The site posed a problem of mixed chemistry: a largely helical surface on which a small nonpolar patch lay among acidic, basic and amide side chains. A binder had to cover the greasy part without stranding the polar groups around it. The target was the insertion sequence IS5376 putative ATP-binding protein from Aminivibrio, or possibly one domain of it, and the binder was a 119-residue nanobody.

Target: MELASCNYIPHARNIIIIGPTGAGKSYLAQALGQSACRRLLPTRYIQLSDLLDELKMAREKSMETFYRVRKAFTKVRVLIIDEWLLFPITEEDAQLLLWIIDRRHSHQSTIIASQYEPAEWLDQIPIPVAAEAITDRLAAQAYKIIIRGNTSKRLVG

Starting nanobody: QVQLVESGGGLVQAGGSLRLSCAASGITISSYSVGWYRQAPGKERELVAGIIVEVGITYYADSVKGRFTISRDNAKNTVYLQMNSLKPEDTAVYYCAAYPNRSRANGYWGQGTQVTVSS

This is the structural model for those sequences.
């Protein structure tokens, strides 16, 4: 309810949606994006693999195209990255992500949908200093939404 | 044998500057990512600045951005932290840590250097 009002955006707060595959993370991420669009806030939805592919394809064309595309992802008011770390990423990918996420921090809001909790990202991102930096930038002041599929798992501990 | 040696700490007045050095032996620092961490008494260790040494991509915590600069000198196998406009809240033991890419578990740590900022 409160997040649907888009109050996180003026404060450049992030949202991290965590849950198993098929639990409705993409639906919730897109619903939050639709709320931002209704308020005329520029919003981009993209899967992580497509974001990385778009950057690499732009770089193959020219450095000018690469900087333009990277700037677009960096500056969009709300960036929704779905399937975060679903597939392995390379060291080059980690570098690209660190650059964008660090520059969005405190300026624009990012919504992450992932099957992994932020603590698990430290093992999924190949450059350890980059992994720690990315995780801190996205998660330190984020709203965290946990979606438990149709069958909940009991957490002990 | 791998060794990281921090130096350059000390006592400084608020508003002053210090330059920390992290000299590495037994590894080639340009193949690593390096972080400067600090730990004040009773607080958890925090990453304040990081560098992917090969490519020079840097990161800074909000509390130090604009005041601290991380840099490298590959010829000296050394990473630096230039600390300007120091504040009493920067008082801590500062550690450097070097991680091989793809392995957080095999990081090397220095023994730390004390930085004390008096008001």

All structures here were computed, and every verdict on binding was a prediction drawn from a modelled interface, with nothing measured. Numbering runs sequentially along each chain and follows no antibody scheme.

At the start, the nanobody's Ile52, Tyr99 and Ser33 lay against target Ile127, Pro128 and Val129, respectively. CDR3 reached target Glu91, while CDR2 and the framework met the target helix bearing Glu132, Asp136 and Arg137. Every replacement was made in the nanobody and judged against the baseline, the best design up to that point.

## Round 1: Val55Thr and Arg104Tyr

Together, Val55Thr and Arg104Tyr lowered predicted affinity. In CDR2, Thr55 hydrogen-bonded to target Gln95, which valine had only grazed, and the binder's Ile52 also gained contact there. In CDR3, Arg104 had rested on target Leu122 and Pro128; the tyrosine lay along Leu122 through Pro126, bonding to the backbone, but left Pro128. These added contacts did not explain the decline, and the baseline stayed.

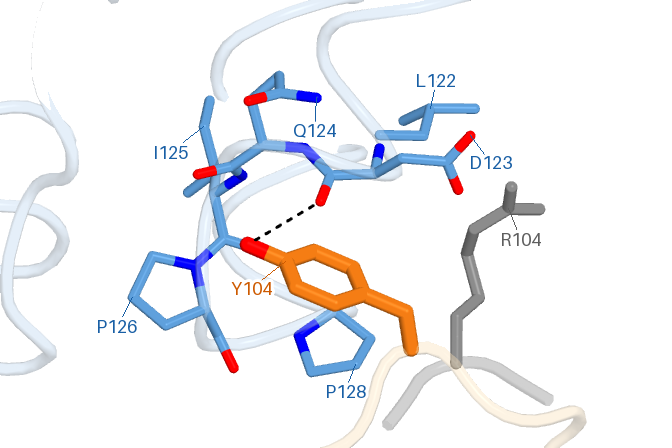
Arg104Tyr, with the old side chain gray, the new one orange, and target Leu122 through Pro126 and Pro128 blue. Only one of the repeated predictions is pictured each time, with dashes for its possible hydrogen bonds; the description keeps to bonds found in a majority of the models.

## Round 2: Ser33Thr and Gly35Pro

Given Ser33Thr and Gly35Pro in CDR1, the model expected greatly diminished binding. Ser33 had touched target Val129 and hydrogen-bonded to its backbone, with Gly35 just within reach. The variant could not be placed reliably. An extra methyl may have crowded Val129, or proline may have distorted the binder's strand.

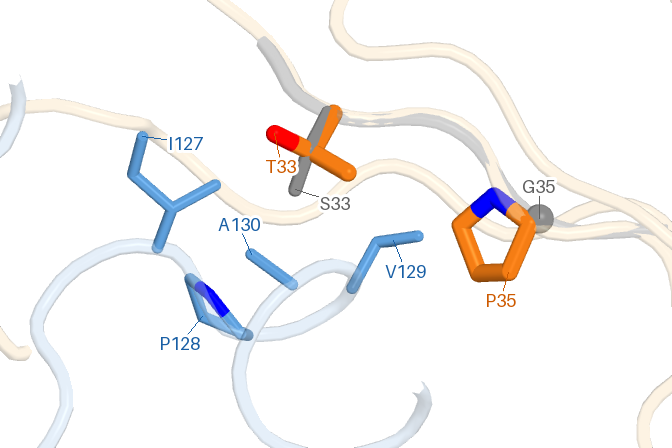
Ser33Thr and Gly35Pro laid onto the earlier pose, beside target Ile127 through Ala130.

## Round 3: Val34Thr and Tyr59Arg

Val34Thr with Tyr59Arg was predicted to bind far more loosely than the baseline. Val34 in CDR1 had scarcely met target Val129, but Tyr59 in CDR2 had covered target Ala133 and Arg137 and hydrogen-bonded to Asp136. No dependable pose emerged. Trading that ring for a positive charge near Arg137 was a plausible cost, though the threonine could also have contributed.

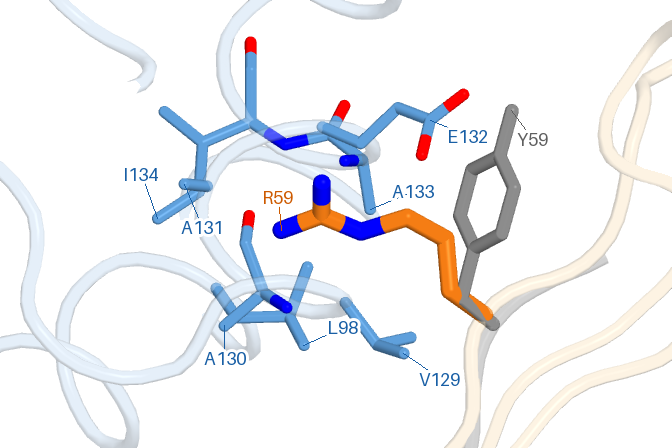
Tyr59Arg laid onto the earlier pose, with target Leu98 and Val129 through Ile134.

## Round 4: Ile52Leu

By the model's reckoning, Ile52Leu made a much weaker binder. Ile52 in CDR2 had sat against target Ile127, and with leucine the binding geometry became uncertain. Since these isomers are about equally hydrophobic, the position of the branch probably mattered.

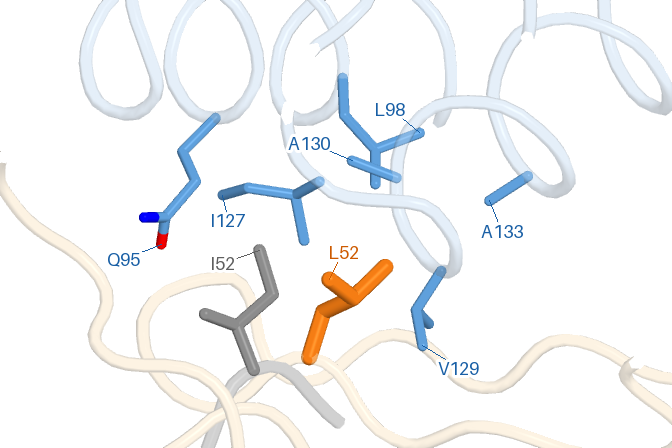
Ile52Leu among target Leu98, Ile127, Val129 and Ala130.

## Round 5: Asn101Tyr

The Asn101Tyr form performed far worse than the baseline in the prediction. Asn101 in CDR3 had lain against target Glu91 and hydrogen-bonded to it. The variant had no trustworthy placement, perhaps because a large, rigid ring was hard to accommodate there.

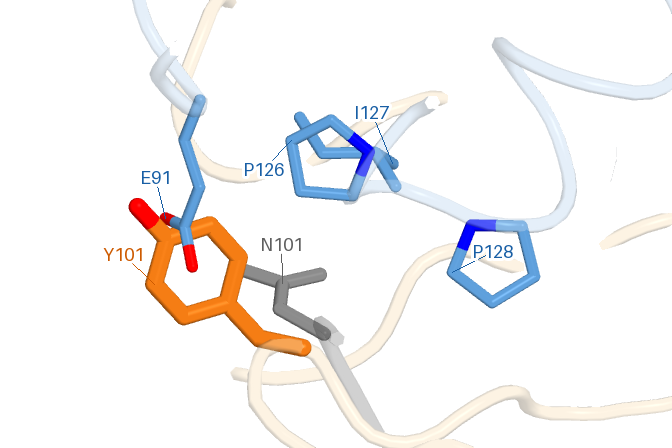
Asn101Tyr laid onto the earlier pose, near target Glu91 and Pro126 through Pro128.

## Round 6: Ile57Phe and Ser103Ala

Ile57Phe and Ser103Ala sharply lowered computed affinity. Ile57 in CDR2 had leaned on target Gln95, while Ser103 in CDR3 only skimmed target Pro128. Without a reliable structure, crowding by the phenyl ring was only a guess, and the lost hydroxyl could not be excluded.

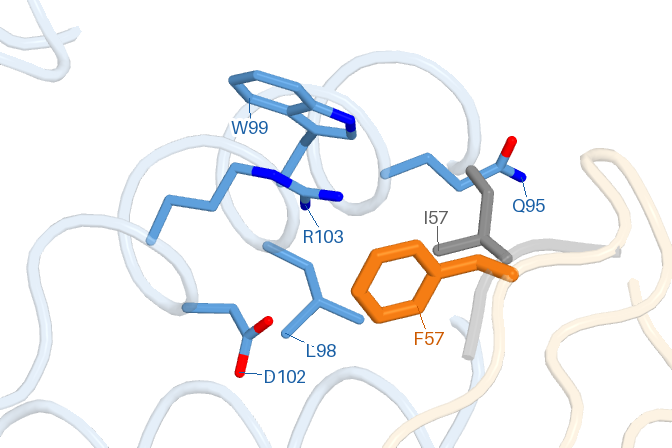
Ile57Phe with target Gln95, Leu98, Trp99, Asp102 and Arg103.

## Round 7: Gly50Arg

With Gly50Arg, binding was expected to be much diminished. Gly50 in CDR2 had been in marginal contact with target Val129, and the variant found no convincing pose. A long, charged side chain probably had neither room nor adequate solvation beside that valine.

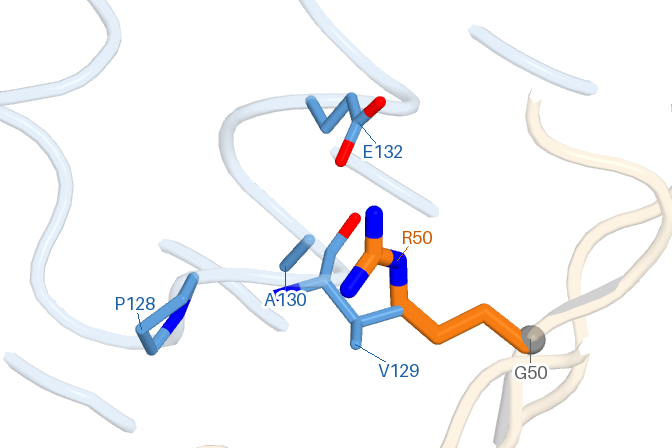
Gly50Arg laid onto the earlier pose, with target Pro128, Val129, Ala130 and Glu132.

## Round 8: Asn101Leu

Asn101Leu was predicted to bind far more tightly, and it became the baseline. Where asparagine had bonded to target Glu91, leucine settled against target Gln95 and Ile127, its backbone hydrogen-bonding to Gln95.

The whole pose shifted. The binder's Ile52 left target Ile127 for Leu98 and Val129, framework Leu47 gained target Val129, and framework Tyr37 lost its packing and hydrogen bond with target Glu132. Better burial of the nonpolar patch apparently outweighed the polar contacts surrendered.

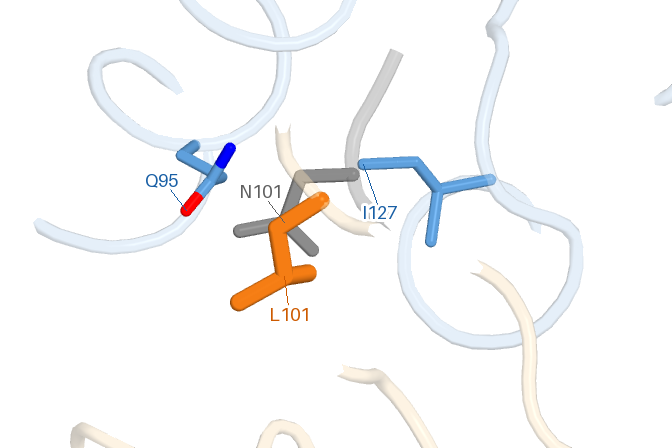
Asn101Leu with target Gln95 and Ile127, the old binder laid onto the new pose.

## Round 9: Ile57Pro and Ser103Gly

The model rated Ile57Pro with Ser103Gly a much weaker binder than the new baseline. Ile57 had by now been resting on target Leu98 and Asp102, and Ser103 brushing target Glu91. The variant's position was unresolved. Proline restricts a backbone and glycine loosens one, so either might have disturbed its loop.

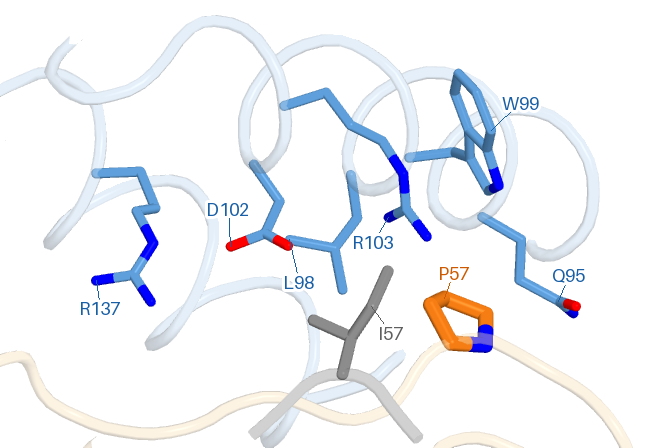
Ile57Pro with target Leu98, Asp102, Arg137 and neighbouring residues.

## Round 10: Gly50Ile and Ser103Tyr

The form carrying Gly50Ile and Ser103Tyr fared far worse in predicted binding. Gly50 and Ser103 had made only glancing contact with target Val129 and Glu91, respectively. Enlarging both left no credible pose, a hint that light contact need not mean spare room.

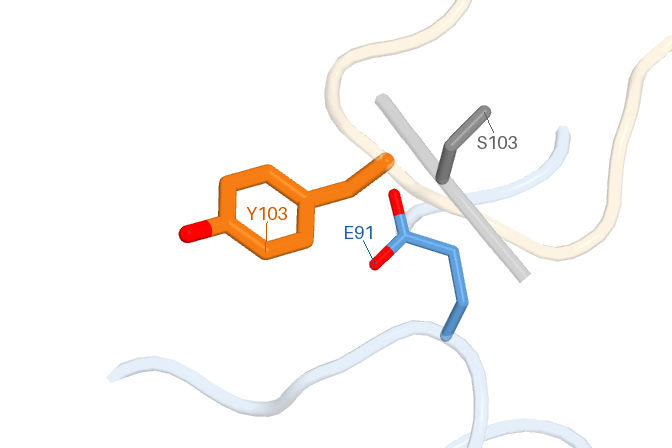
Ser103Tyr laid onto the earlier pose, beside target Glu91.

## Round 11: Ser33Lys and Gly35Ala

Ser33Lys and Gly35Ala cut modelled affinity steeply. Ser33 had nestled against target Val129, with Gly35 at the fringe, and the variant could not be positioned with confidence. Both replacements added bulk near that valine, and lysine added charge, which probably suited it poorly.

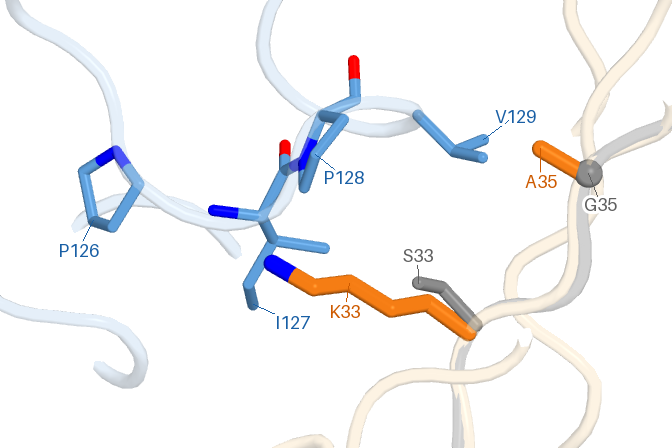
Ser33Lys and Gly35Ala laid onto the earlier pose, with target Pro126 through Val129.

## Round 12: Gly50Ala and Tyr99His

Given Gly50Ala and Tyr99His, the model expected much poorer binding. Tyr99 in CDR3 had lain on target Pro128, a favourable pairing of aromatic ring and proline, while Gly50 bordered target Val129. No firm pose resulted. The smaller, more polar histidine may have covered the proline badly, or even a methyl at position 50 may have been too much.

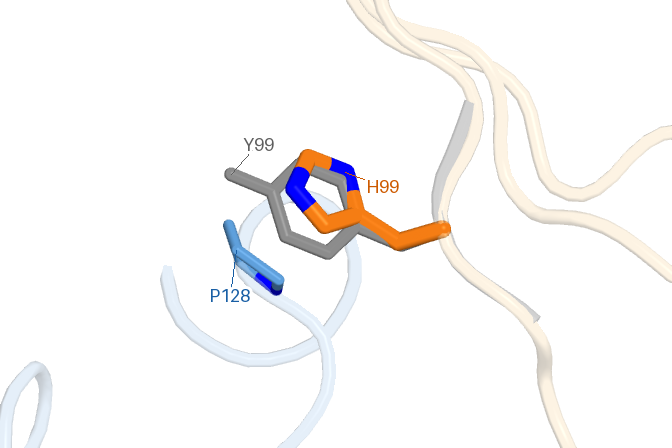
Tyr99His laid onto the earlier pose, beside target Pro128.

## Round 13: Val55Thr and Arg102Tyr

Val55Thr with Arg102Tyr was predicted to bind more tightly, and both were carried forward. Neither old side chain had held a steady target contact in the baseline. Tyr102 in CDR3 now lay across target Glu92 and Gln95, and Thr55 just reached target Trp99, although the binder's Leu101 lost its hydrogen bond to Gln95 and its contact with Ile127. The ring's packing seemed the likelier source of the gain, but neither replacement was tested alone.

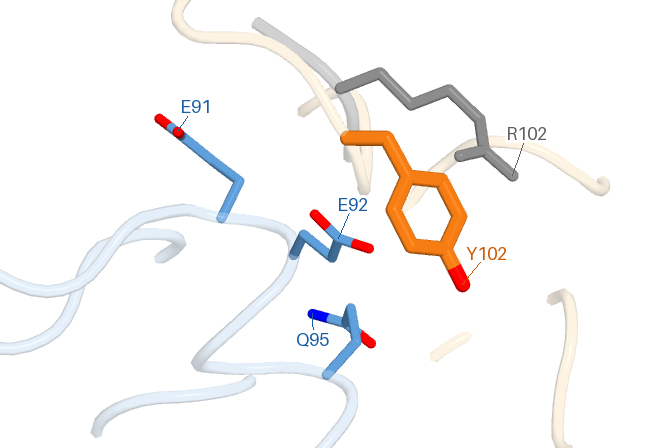
Arg102Tyr with target Glu91, Glu92 and Gln95.

## Round 14: Ile52Val and Ser103Gly

By the model's estimate, Ile52Val with Ser103Gly was a far weaker binder than this baseline. Ile52 had fitted against target Leu98, Val129 and Ala130, whereas Ser103 hardly touched target Glu91. The new complex was poorly defined. Valine may have underfilled the patch, or glycine may have slackened CDR3.

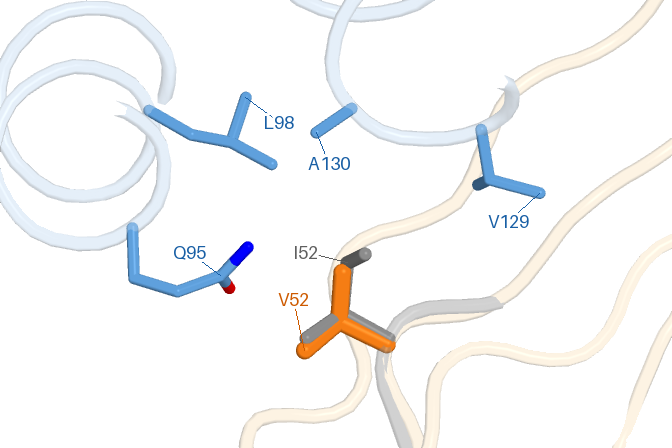
Ile52Val laid onto the earlier pose, with target Gln95, Leu98, Val129 and Ala130.

## Round 15: Ser33Pro

The Ser33Pro form did far worse in computed binding. Serine had sat against target Val129, and no reliable arrangement was found with proline. Losing the hydroxyl and backbone NH while constraining the chain may have reshaped CDR1.

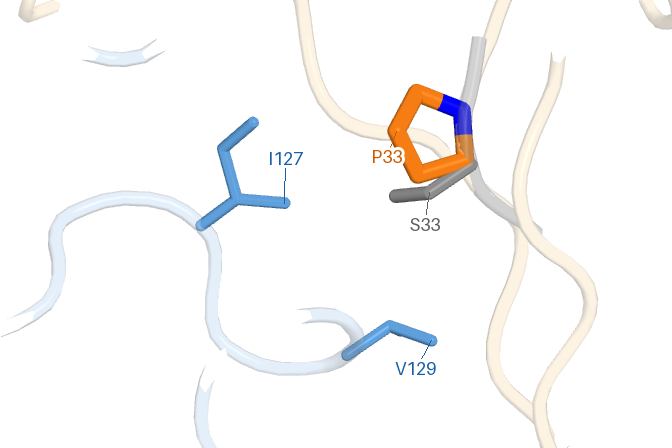
Ser33Pro beside target Ile127 and Val129.

## Round 16: Ile52Asn and Thr55Gln

Ile52Asn and Thr55Gln greatly lowered predicted affinity. Thr55 had merely grazed target Trp99, while Ile52 had engaged target Leu98, Val129 and Ala130. The pose was uncertain and the replacements were not separated, but burying a polar amide among those residues would probably have been costly.

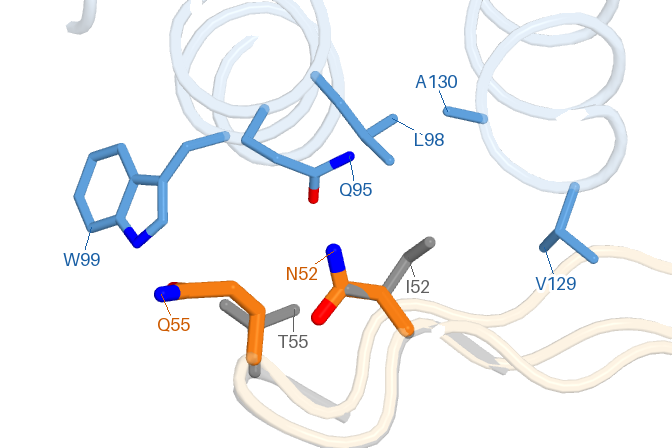
Ile52Asn and Thr55Gln laid onto the earlier pose, with target Leu98, Trp99, Val129 and Ala130.

## Round 17: Leu101Tyr

With Leu101Tyr, expected binding fell a long way. Leucine had rested on target Gln95; tyrosine kept that contact, added a backbone hydrogen bond to it and reached target Ile127. However, the binder's Ile52 lost target Ala130, and its Tyr102 lost target Glu92. The ring seemed to win its contacts at its neighbours' expense.

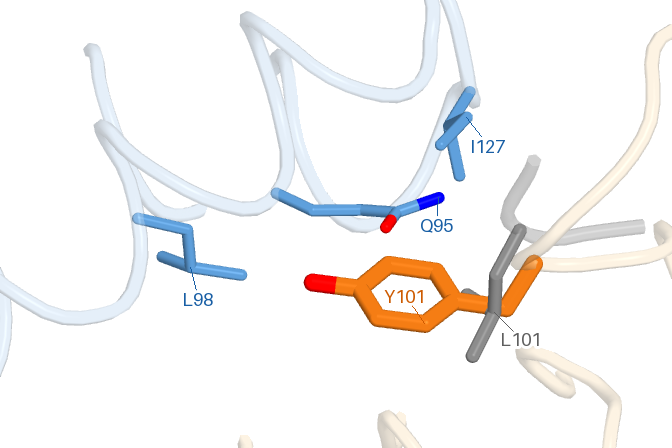
Leu101Tyr with target Gln95, Leu98 and Ile127.

## Round 18: Ile52Val and Ile57Val

Ile52Val with Ile57Val was predicted to bind much more loosely. The isoleucines had shared target Leu98, with Ile52 also on target Val129 and Ala130, and Ile57 on target Asp102. Trimming a carbon from each left no secure pose, suggesting that CDR2 needed its full reach at one or both positions.

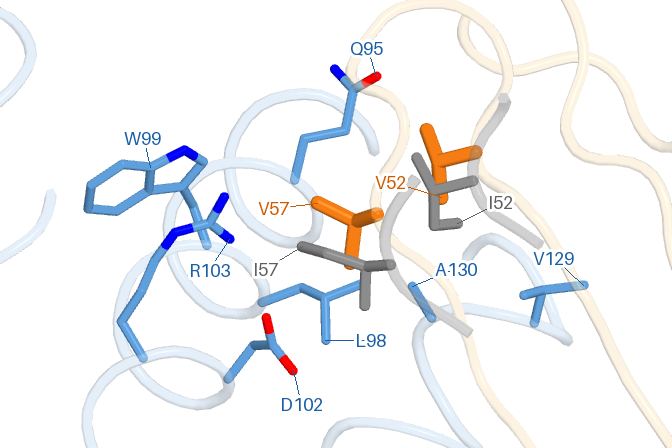
Ile52Val and Ile57Val with target Leu98, Asp102, Val129, Ala130 and neighbouring residues.

## The resulting design

The best design came from round 13. It carried Val55Thr, Asn101Leu and Arg102Tyr, had a confidently modelled interface, and was predicted to bind far better than the start.

Final nanobody: QVQLVESGGGLVQAGGSLRLSCAASGITISSYSVGWYRQAPGKERELVAGIIVETGITYYADSVKGRFTISRDNAKNTVYLQMNSLKPEDTAVYYCAAYPLYSRANGYWGQGTQVTVSS

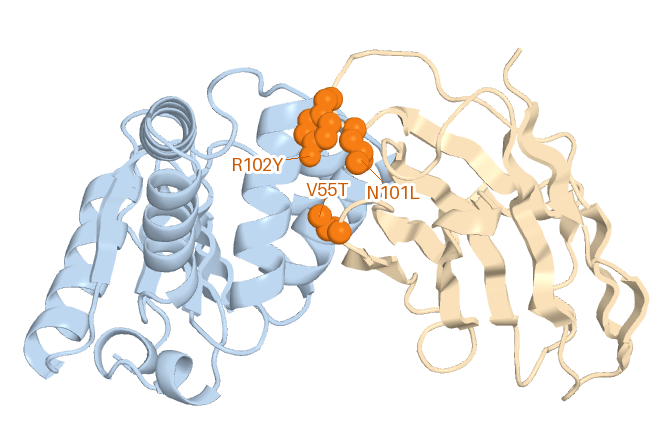
The final complex, with the target pale blue, the binder pale orange and the changed side chains as orange spheres.

## What the target wanted

The predictions favoured closely fitted nonpolar packing: binder Ile52 on target Leu98, Val129 and Ala130, Ile57 on target Leu98 and Asp102, and Leu47 on target Val129. Around that valine they favoured keeping the binder's Ser33, Gly35 and Gly50 small. Tyrosines covered the flanks, with binder Tyr99 on target Pro128, Tyr59 on target Glu132, Ala133 and Asp136, and Tyr102 on target Glu92 and Gln95. At binder position 101, leucine against target Gln95 was preferred to asparagine or tyrosine. At the polar rim, the binder's Thr58 backbone bonded to target Arg137, and its Lys65 paired with target Asp136, although its Asp62 left a like charge nearby.

The predictions argued against bulk or charge near target Val129, prolines in the binder's contact segments, and reshaped isoleucines in CDR2, though much of that evidence came from paired replacements. Extra hydrogen bonds alone did not ensure better predicted binding.